# Fitting a Minibinder to an IS200-like Transposase

A tyrosine sits in a loop of our target, a transposase IS200-like domain-containing protein, and offers a binder an aromatic ring, a hydroxyl group and a stretch of backbone.

The target sequence: MGRSRYAITEPDKPHFLTCTIMEWLPLFIRPYIVDHLLNCWRHQQTHQNLQLYGYVILENHLHFVAEAPDLGKCLSQFKSFTARQIIDDLQSKGAERALQRLRFSKRAHKKDRVYQLWQEGSHAEMVYSETVMRQKLDYIHYNPVKRGYVDLPEQWRYSSARNYAGMEGLIEIQRWY

The starting minibinder, 63 residues long: KEFTESERKRARLYISLLKFFMEEGDKEIVRRLARLLEQLVRRAGVDDEYIRRFLRRVRRFLR

Predicted starting complex, target first:
């Protein structure tokens, strides 16, 4: 089995989602890389009725809670589109060391220049109750605090904690509370 | 004086990022990360020999 055990089985329900860069490369330290993620979500909010309830983008992975009529399709297209844009940026900038690490793992059958940005399998957990939603949003917002990156959740630039605190965030959020 | 747990995690993060971007040759990001690590050390009041030597290595890279 090459798929996550937590695949999206009810695509019209909210899910807690995690996307992780291969080799845990810290690509999201570069703001223009993060912009590809935000722009893709904005497109999906407009054209795929994506509802983004919360998010955090760390240096090498992201967590978010979202809902859409076909969330599985949204997630698949999000990964495909952002991987293409980010790989193109790395190629145009000659980031050879990062690109070499993103070439298919040395696990087998890698003889060409195919790149893989995202780790295989989406960790998706259905959010089936108000209690679970609050728990996931707390986890998302406090993640940078627990990592020691910031002292307060809203201090992390790439976090919906700013939106929930009444501050202007980098992207529109459907606040749950 | 020693780092708090939070400061230690932050210092560890900055060092890891600095190593990665020094290998990539990205001096602009390395300068920015170095300033963050220096600020952390200064605010914490920590005198750590490993970090001092590491920052000297970073400064040589930036020259």
């Amino acid at each position: 089995m090459g798929r996550s055990r937590y695949a999206i089985t009810e695509p019209d329900k909210p899910h807690f989602l995690t996307c992780t860069i291969m080799e845990w490369l810290p690509l999201f330290i570069r703001p223009y890389i993060v912009d590809h993620l935000l722009n893709c979500w904005r497109h999906q909010q407009t054209h795929q009725n994506l509802q983004l309830y919360g998010y955090v983008i760390l240096e090498n992975h992201l967590h978010f809670v979202a809902e859409a009529p076909d969330l599985g399709k949204c997630l698949s297209q999000f990964k495909s589109f952002t991987a293409r844009q980010i790989i193109d940026d790395l190629q145009s900038k000659g980031a050879e060391r990062a690109l070499q690490r993103l070439r298919f793992s040395k696990r087998a059958h890698k003889k060409d220049r195919v790149y893989q940005l995202w780790q295989e399998g989406s960790h998706a957990e259905m959010v089936y109750s108000e209690t679970v939603m609050r728990q996931k949003l707390d986890y998302i917002h406090y993640n940078p605090v627990k990592r020691g990156y910031v002292d307060l959740p809203e201090q992390w630039r790439y976090s919906s904690a700013r939106n929930y605190a009444g501050m202007e965030g980098l992207i529109e959020i459907q606040r749950w509370y | 004086k020693e780092f708090t747990e939070s400061e230690r995690k932050r210092a560890r993060l900055y060092i890891s990022l600095l190593k990665f971007f020094m290998e990539e040759g990205d001096k602009e990001i390395v300068r920015r990360l170095a300033r963050l690590l220096e600020q952390l050390v200064r605010r914490a009041g920590v005198d750590d020999e490993y970090i001092r030597r590491f920052l000297r290595r970073v400064r040589r890279f930036l020259r």

That tyrosine is Tyr149. The binder's first helix runs past it, across a hydrophobic patch formed by target Leu25, Pro26 and Ile29, and on to target Arg30 and Arg97. The second helix also reaches the patch. Every structure and binding effect discussed here is computed, and none is measured.

## Along the two helices

Problem: Binder Glu23 lies against target Arg97 and forms a salt bridge with it. Does E23D undermine what the starting design already does well?

Solution: No, it is predicted to keep pace. Asp23 preserves both interactions and adds a backbone hydrogen bond to Arg97, so either acid seems able to reach. The starting design remains the running best.

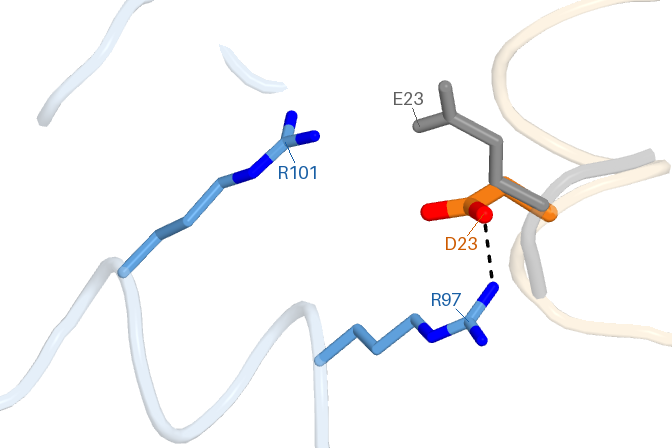
E23D beside target Arg97 and Arg101, with the old side chain gray, the new one orange and target residues blue. Here and below, any dashes link polar atoms that lie close in one sampled model; the text follows the consensus of the predictions, so the two can differ.

Problem: Binder Glu7, in the first helix, has no lasting target contact. Would E7Q make a stronger or a weaker candidate?

Solution: Neither; its computed binding is about equivalent. Gln7 finds no partner either, and we keep Glu7.

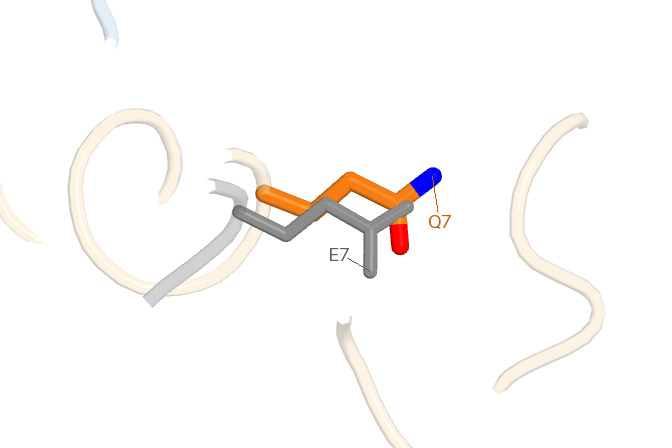
E7Q, with no target residue near enough to draw.

Problem: Binder Ile29, in the second helix, rests against target Ile29 and Arg30. If we swap in I29Q, does the binder hold on any differently?

Solution: Yes, its predicted hold weakens. The candidate cannot be placed reliably on the target, but a polar amide plausibly makes a poor substitute for a hydrophobic contact.

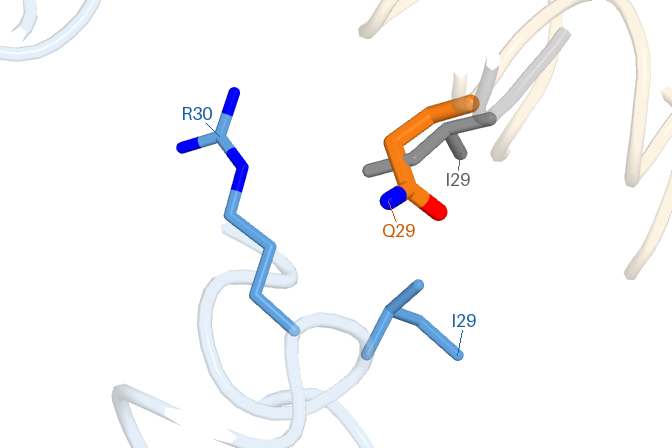
I29Q beside target Ile29 and Arg30.

Problem: Binder Arg10 hydrogen-bonds to the backbone of target Gly148 and Tyr149 and pairs with Asp151. Binder Leu13 touches target Tyr149, while binder Phe20 covers target Leu25 and Pro26. Do R10I, L13M and F20V together impair binding?

Solution: Yes, predicted binding is severely impaired, and no dependable arrangement emerges. Isoleucine cannot make arginine's polar bonds, and valine covers less than phenylalanine, but we cannot divide the blame among the three mutations.

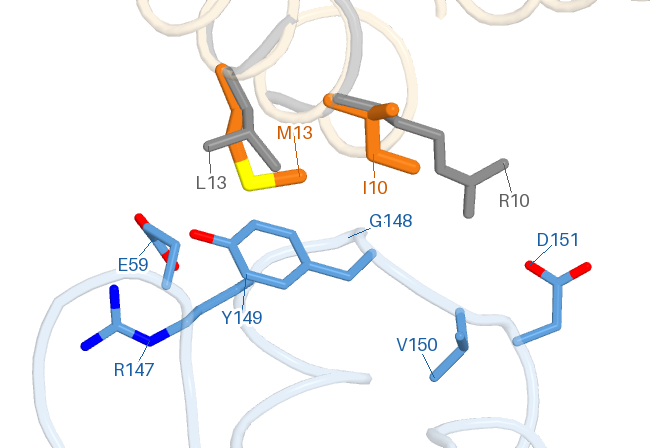
R10I and L13M, laid onto the earlier design's pose, near target Glu59, Gly148, Tyr149 and Asp151.

Problem: Return to binder Ile29 and its contact with target Ile29 and Arg30. Does I29Y undermine the running best?

Solution: Yes, it undermines modelled binding, and the candidate's placement becomes uncertain. A large ring with a polar tip may fit badly where a compact, branched side chain sits. Isoleucine stays.

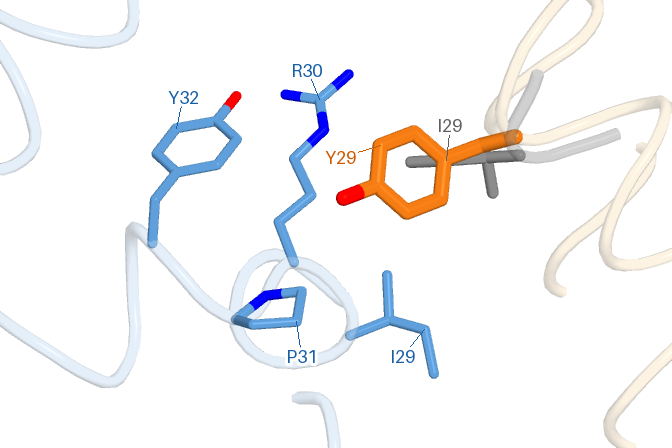
I29Y near target Ile29, Arg30, Pro31 and Tyr32.

## The first helix and its partners

Problem: Binder Leu13 leans on target Tyr149. Would L13F make a stronger or a weaker candidate?

Solution: Much stronger, by prediction. Phe13 touches target Glu59 as well as Tyr149, probably because its broad ring fills the space more fully. The gain comes even though binder Glu23 loses its packing and salt bridge with target Arg97. This candidate becomes the running best.

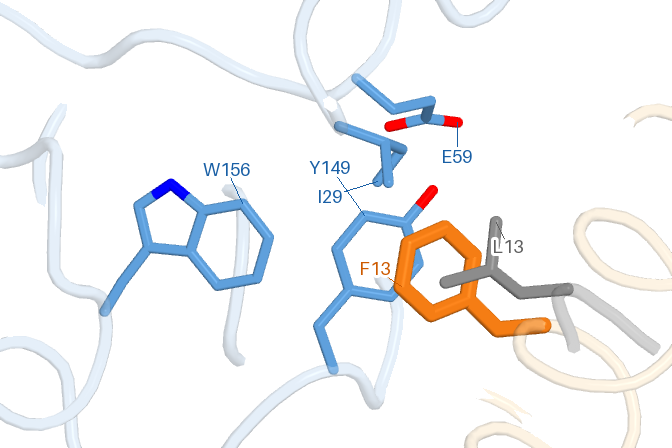
L13F among target Ile29, Glu59, Tyr149 and Trp156.

Problem: Binder Phe21 now contacts target Pro26, Ile29 and Arg30. If we swap in F21Y, does the hold change?

Solution: Yes, the binder is expected to hold on better. Tyr21 stays against target Ile29 and Arg30 and hydrogen-bonds to the backbone of Pro26. The hydroxyl seems to add an anchor while the ring keeps its place. We carry F21Y forward.

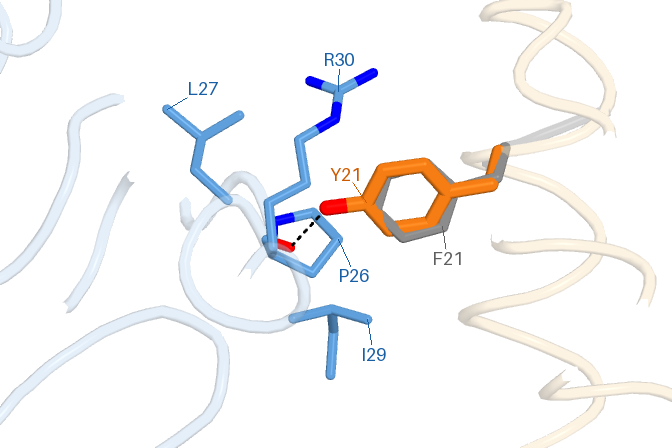
F21Y beside target Pro26, Leu27, Ile29 and Arg30.

Problem: Binder Glu5, early in the first helix, has no regular partner on the target. Does E5P impair binding?

Solution: No; computed binding is left intact. Pro5 is equally uninvolved, and helices often tolerate proline near their start. With nothing gained, Glu5 stays.

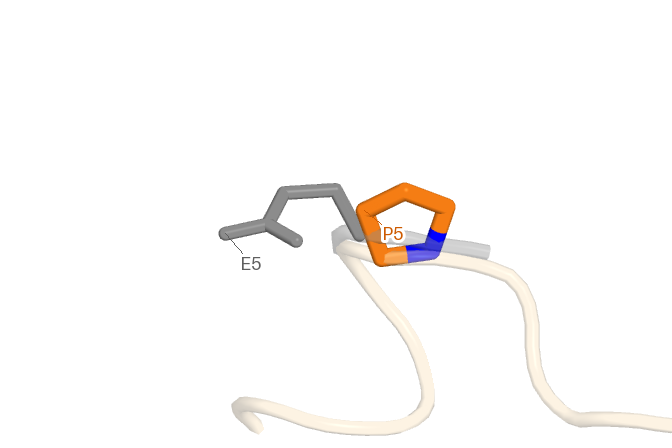
E5P, with no target residue within drawing distance.

Problem: Binder Glu24 forms a salt bridge with target Arg30 and hydrogen-bonds to the backbone of target Ala98. Does E24A undermine the running best?

Solution: Yes, predicted binding falls sharply. Ala24 only grazes Arg30, and the loss of the carboxylate's interactions is the likely cause. Binder Glu23 trades a backbone hydrogen bond to target Arg97 for a salt bridge, which evidently does not compensate.

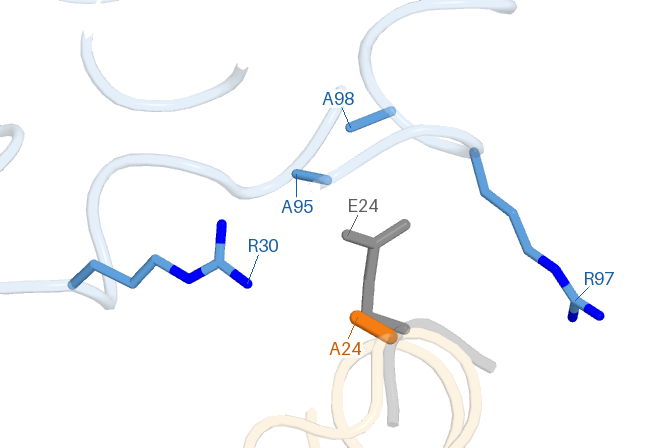
E24A near target Arg30, Ala95, Arg97 and Ala98.

Problem: Binder Phe13 meets target Glu59 and Tyr149, binder Tyr21 engages target Pro26, Ile29 and Arg30, and Asp26 in the binder's loop pairs with that same arginine. Would F13Y, Y21Q and D26Q make a stronger or a weaker candidate?

Solution: Far weaker, the computation suggests, with no trustworthy placement to inspect. A crowded hydroxyl, a missing ring and a lost charge could each contribute.

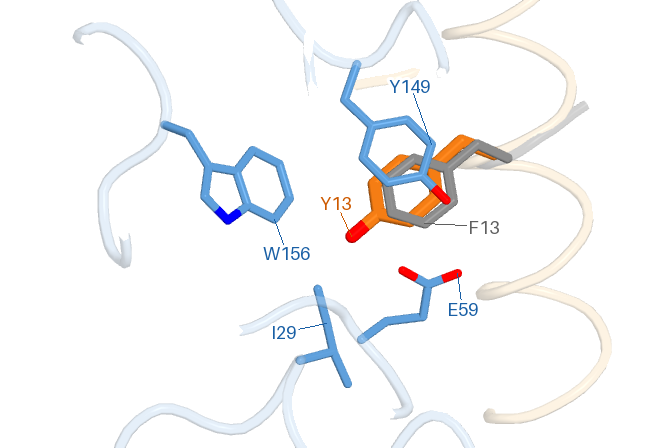
F13Y among target Ile29, Glu59, Tyr149 and Trp156.

Problem: Binder Ser6 just brushes target Gly148 and Asp151, while binder Ser16 and Arg43 make no sustained contact. If we swap in S6H, S16R and R43E, does the binder hold on any differently?

Solution: Yes, its modelled hold improves. His6 nestles against target Val145 and Gly148 and hydrogen-bonds to Asp151 and the Val150 backbone. Arg16 forms a salt bridge with target Glu59 and a hydrogen bond to Tyr149, while Glu43 remains unengaged. The longer side chains probably help by reaching partners that serine cannot, though no mutation is tested alone. All three join the running best.

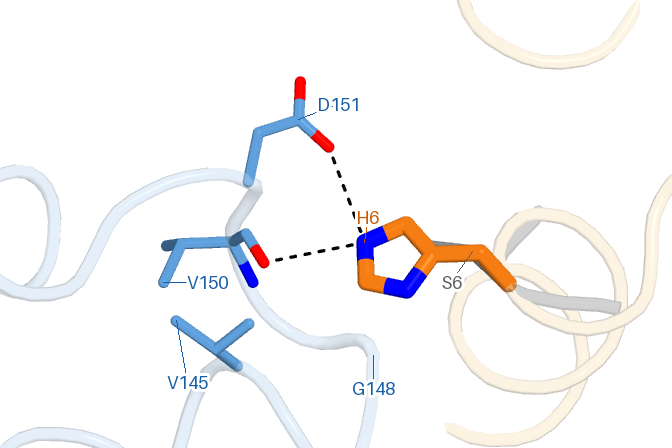
S6H beside target Val145, Gly148, Val150 and Asp151.

Problem: Binder Phe13 still adjoins target Glu59 and Tyr149, and binder Tyr21 meets target Pro26, Ile29 and Arg30. Binder Glu23 engages target Arg97 through packing, a salt bridge and a backbone hydrogen bond. Do F13R, Y21V and E23Y impair binding?

Solution: Yes, the predicted loss is large, and the new contacts cannot be assigned with confidence. Removing two fitted rings and an acid probably disturbs several parts of the interface at once.

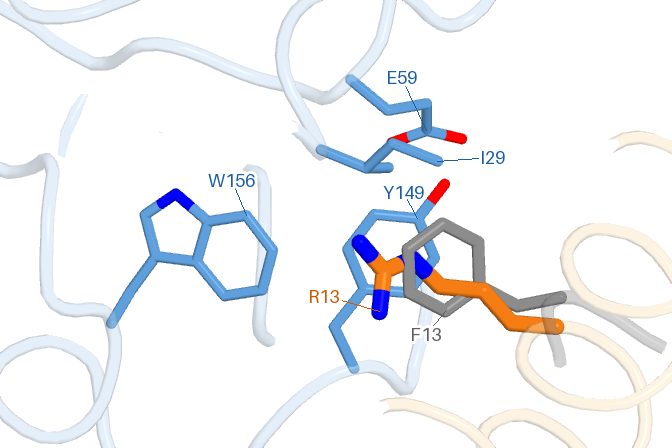
F13R among target Ile29, Glu59, Tyr149 and Trp156.

## The periphery and the hydrophobic patch

Problem: Binder Val41, in the second helix, does not consistently touch the target. Would V41A make a stronger or a weaker candidate?

Solution: Neither; the prediction is about the same. Ala41 also sits outside the interface, and we keep valine.

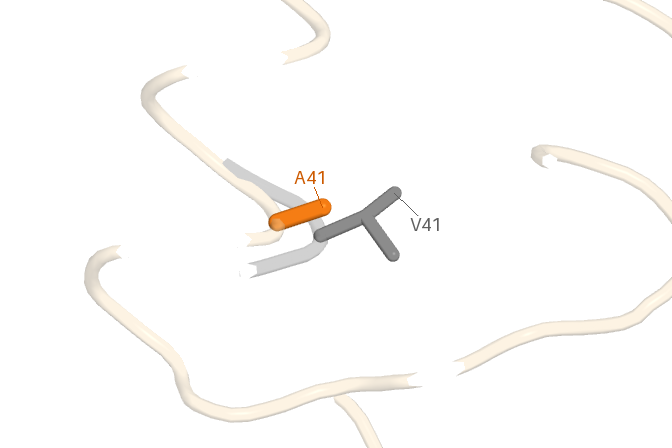
V41A, with no target residue close enough to show.

Problem: Binder Glu5 still lacks a steady partner. If we swap E5P into the present running best, does the hold change?

Solution: Not really; it is modelled much as before. Pro5 again makes no lasting contact and is not adopted.

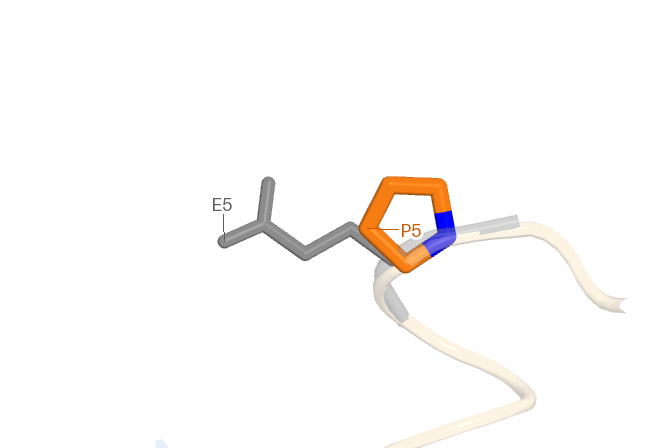
E5P, with no target residue near enough to appear.

Problem: Binder Ile29 continues to lie against target Ile29 and Arg30. Does I29E impair binding?

Solution: Yes, predicted binding is impaired. Glu29 touches target Arg30 without forming a salt bridge and loses contact with target Ile29. A nearby opposite charge apparently cannot make up for the lost hydrophobic fit.

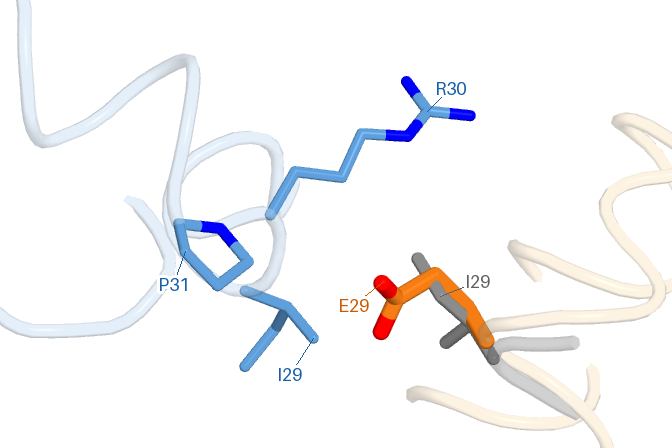
I29E near target Ile29, Arg30 and Pro31.

Problem: Arg63, at the binder's C-terminus, has no stable target contact. Does R63Q undermine the running best?

Solution: No, it is expected to keep pace. Gln63 is just as detached, so this charge seems to matter little. Arg63 stays.

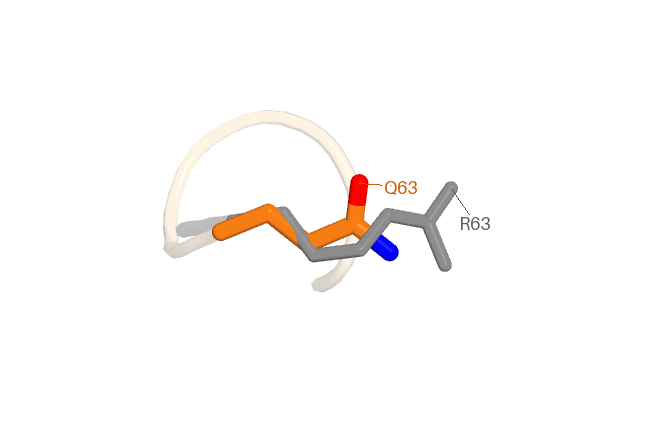
R63Q, with no target residue in drawing range.

Problem: Binder Arg12 neighbors Phe13 but has no steady hold on the target. Would R12N make a stronger or a weaker candidate?

Solution: Neither; computed binding is roughly equivalent. Asn12 finds no partner either, probably because adjacent residues in a helix point in different directions. We keep Arg12.

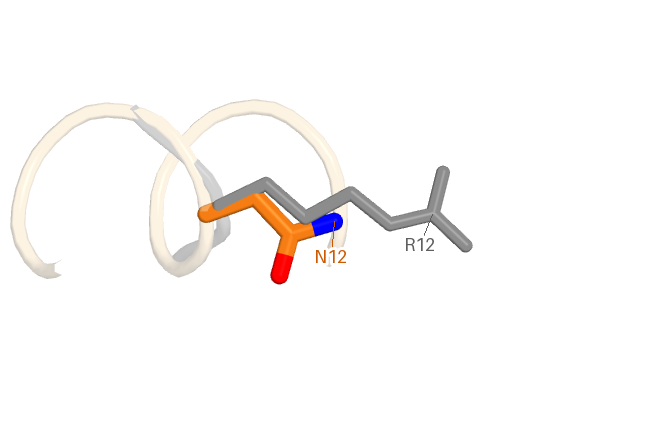
R12N, with no target residue close enough to draw.

Problem: Binder Lys9 hydrogen-bonds to the backbone of target Lys146 and lies along Arg147. Binder Phe20 covers target Leu25, Pro26 and Leu27, and binder Ile29 meets target Ile29 and Arg30. Would K9T, F20Y and I29Y strengthen or weaken binding?

Solution: They are predicted to weaken it greatly, leaving no reliable arrangement. I29Y is unfavorable alone in the starting design and probably contributes. Threonine's short reach or a hydroxyl on the hydrophobic patch may add to the cost.

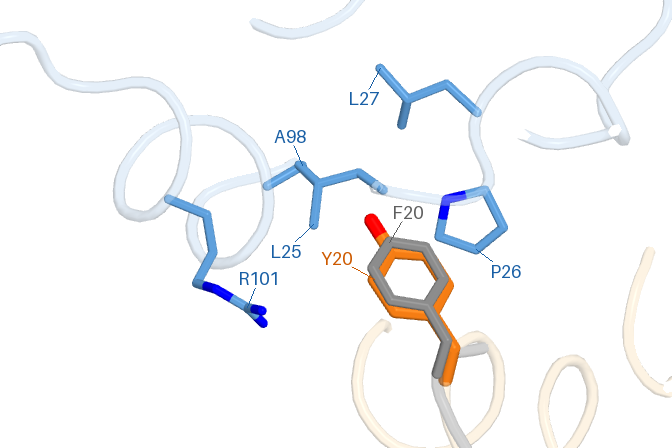
F20Y near target Leu25, Pro26, Leu27, Ala98 and Arg101.

## The whole interface

The best design overall carries S6H, L13F, S16R, F21Y and R43E. It is predicted to bind far better than the start, through a confidently modelled interface.

Its sequence: KEFTEHERKRARFYIRLLKFYMEEGDKEIVRRLARLLEQLVREAGVDDEYIRRFLRRVRRFLR

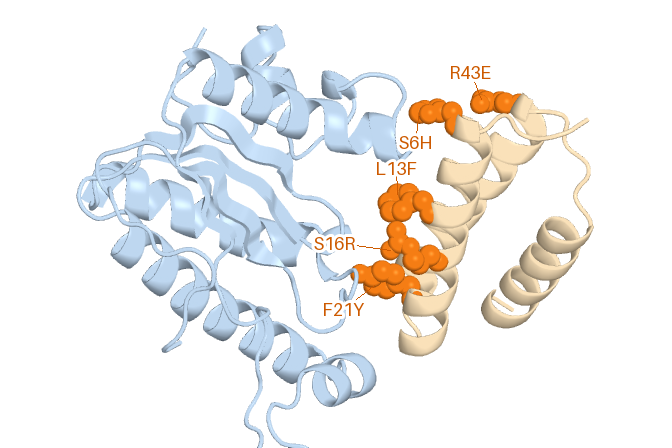
The final complex, with the target pale blue, the binder pale orange and side chains that differ from the start as orange spheres.

So what does this target want? Around target Tyr149, the predictions favor phenylalanine at binder position 13, surrounded by polar side chains with reach. Binder His6, Lys9 and Arg10 bond to the target loop's backbone, and binder Arg10 and Arg16 pair with target Asp151 and Glu59, respectively.

Over the hydrophobic patch, they favor binder Leu17 and Phe20 for cover, tyrosine at 21 to combine packing with a hydrogen bond to the backbone, and compact, nonpolar isoleucine at 29. Beyond it they favor acids: either length at 23 facing target Arg97, glutamate at 24 reaching target Ala98, and aspartate at 26 facing target Arg30.

The predictions argue against trimming binder Glu24 to alanine, putting polar or bulky side chains at position 29, and replacing several established contacts at once. Single mutations that leave a residue out of touch with the target make little computed difference.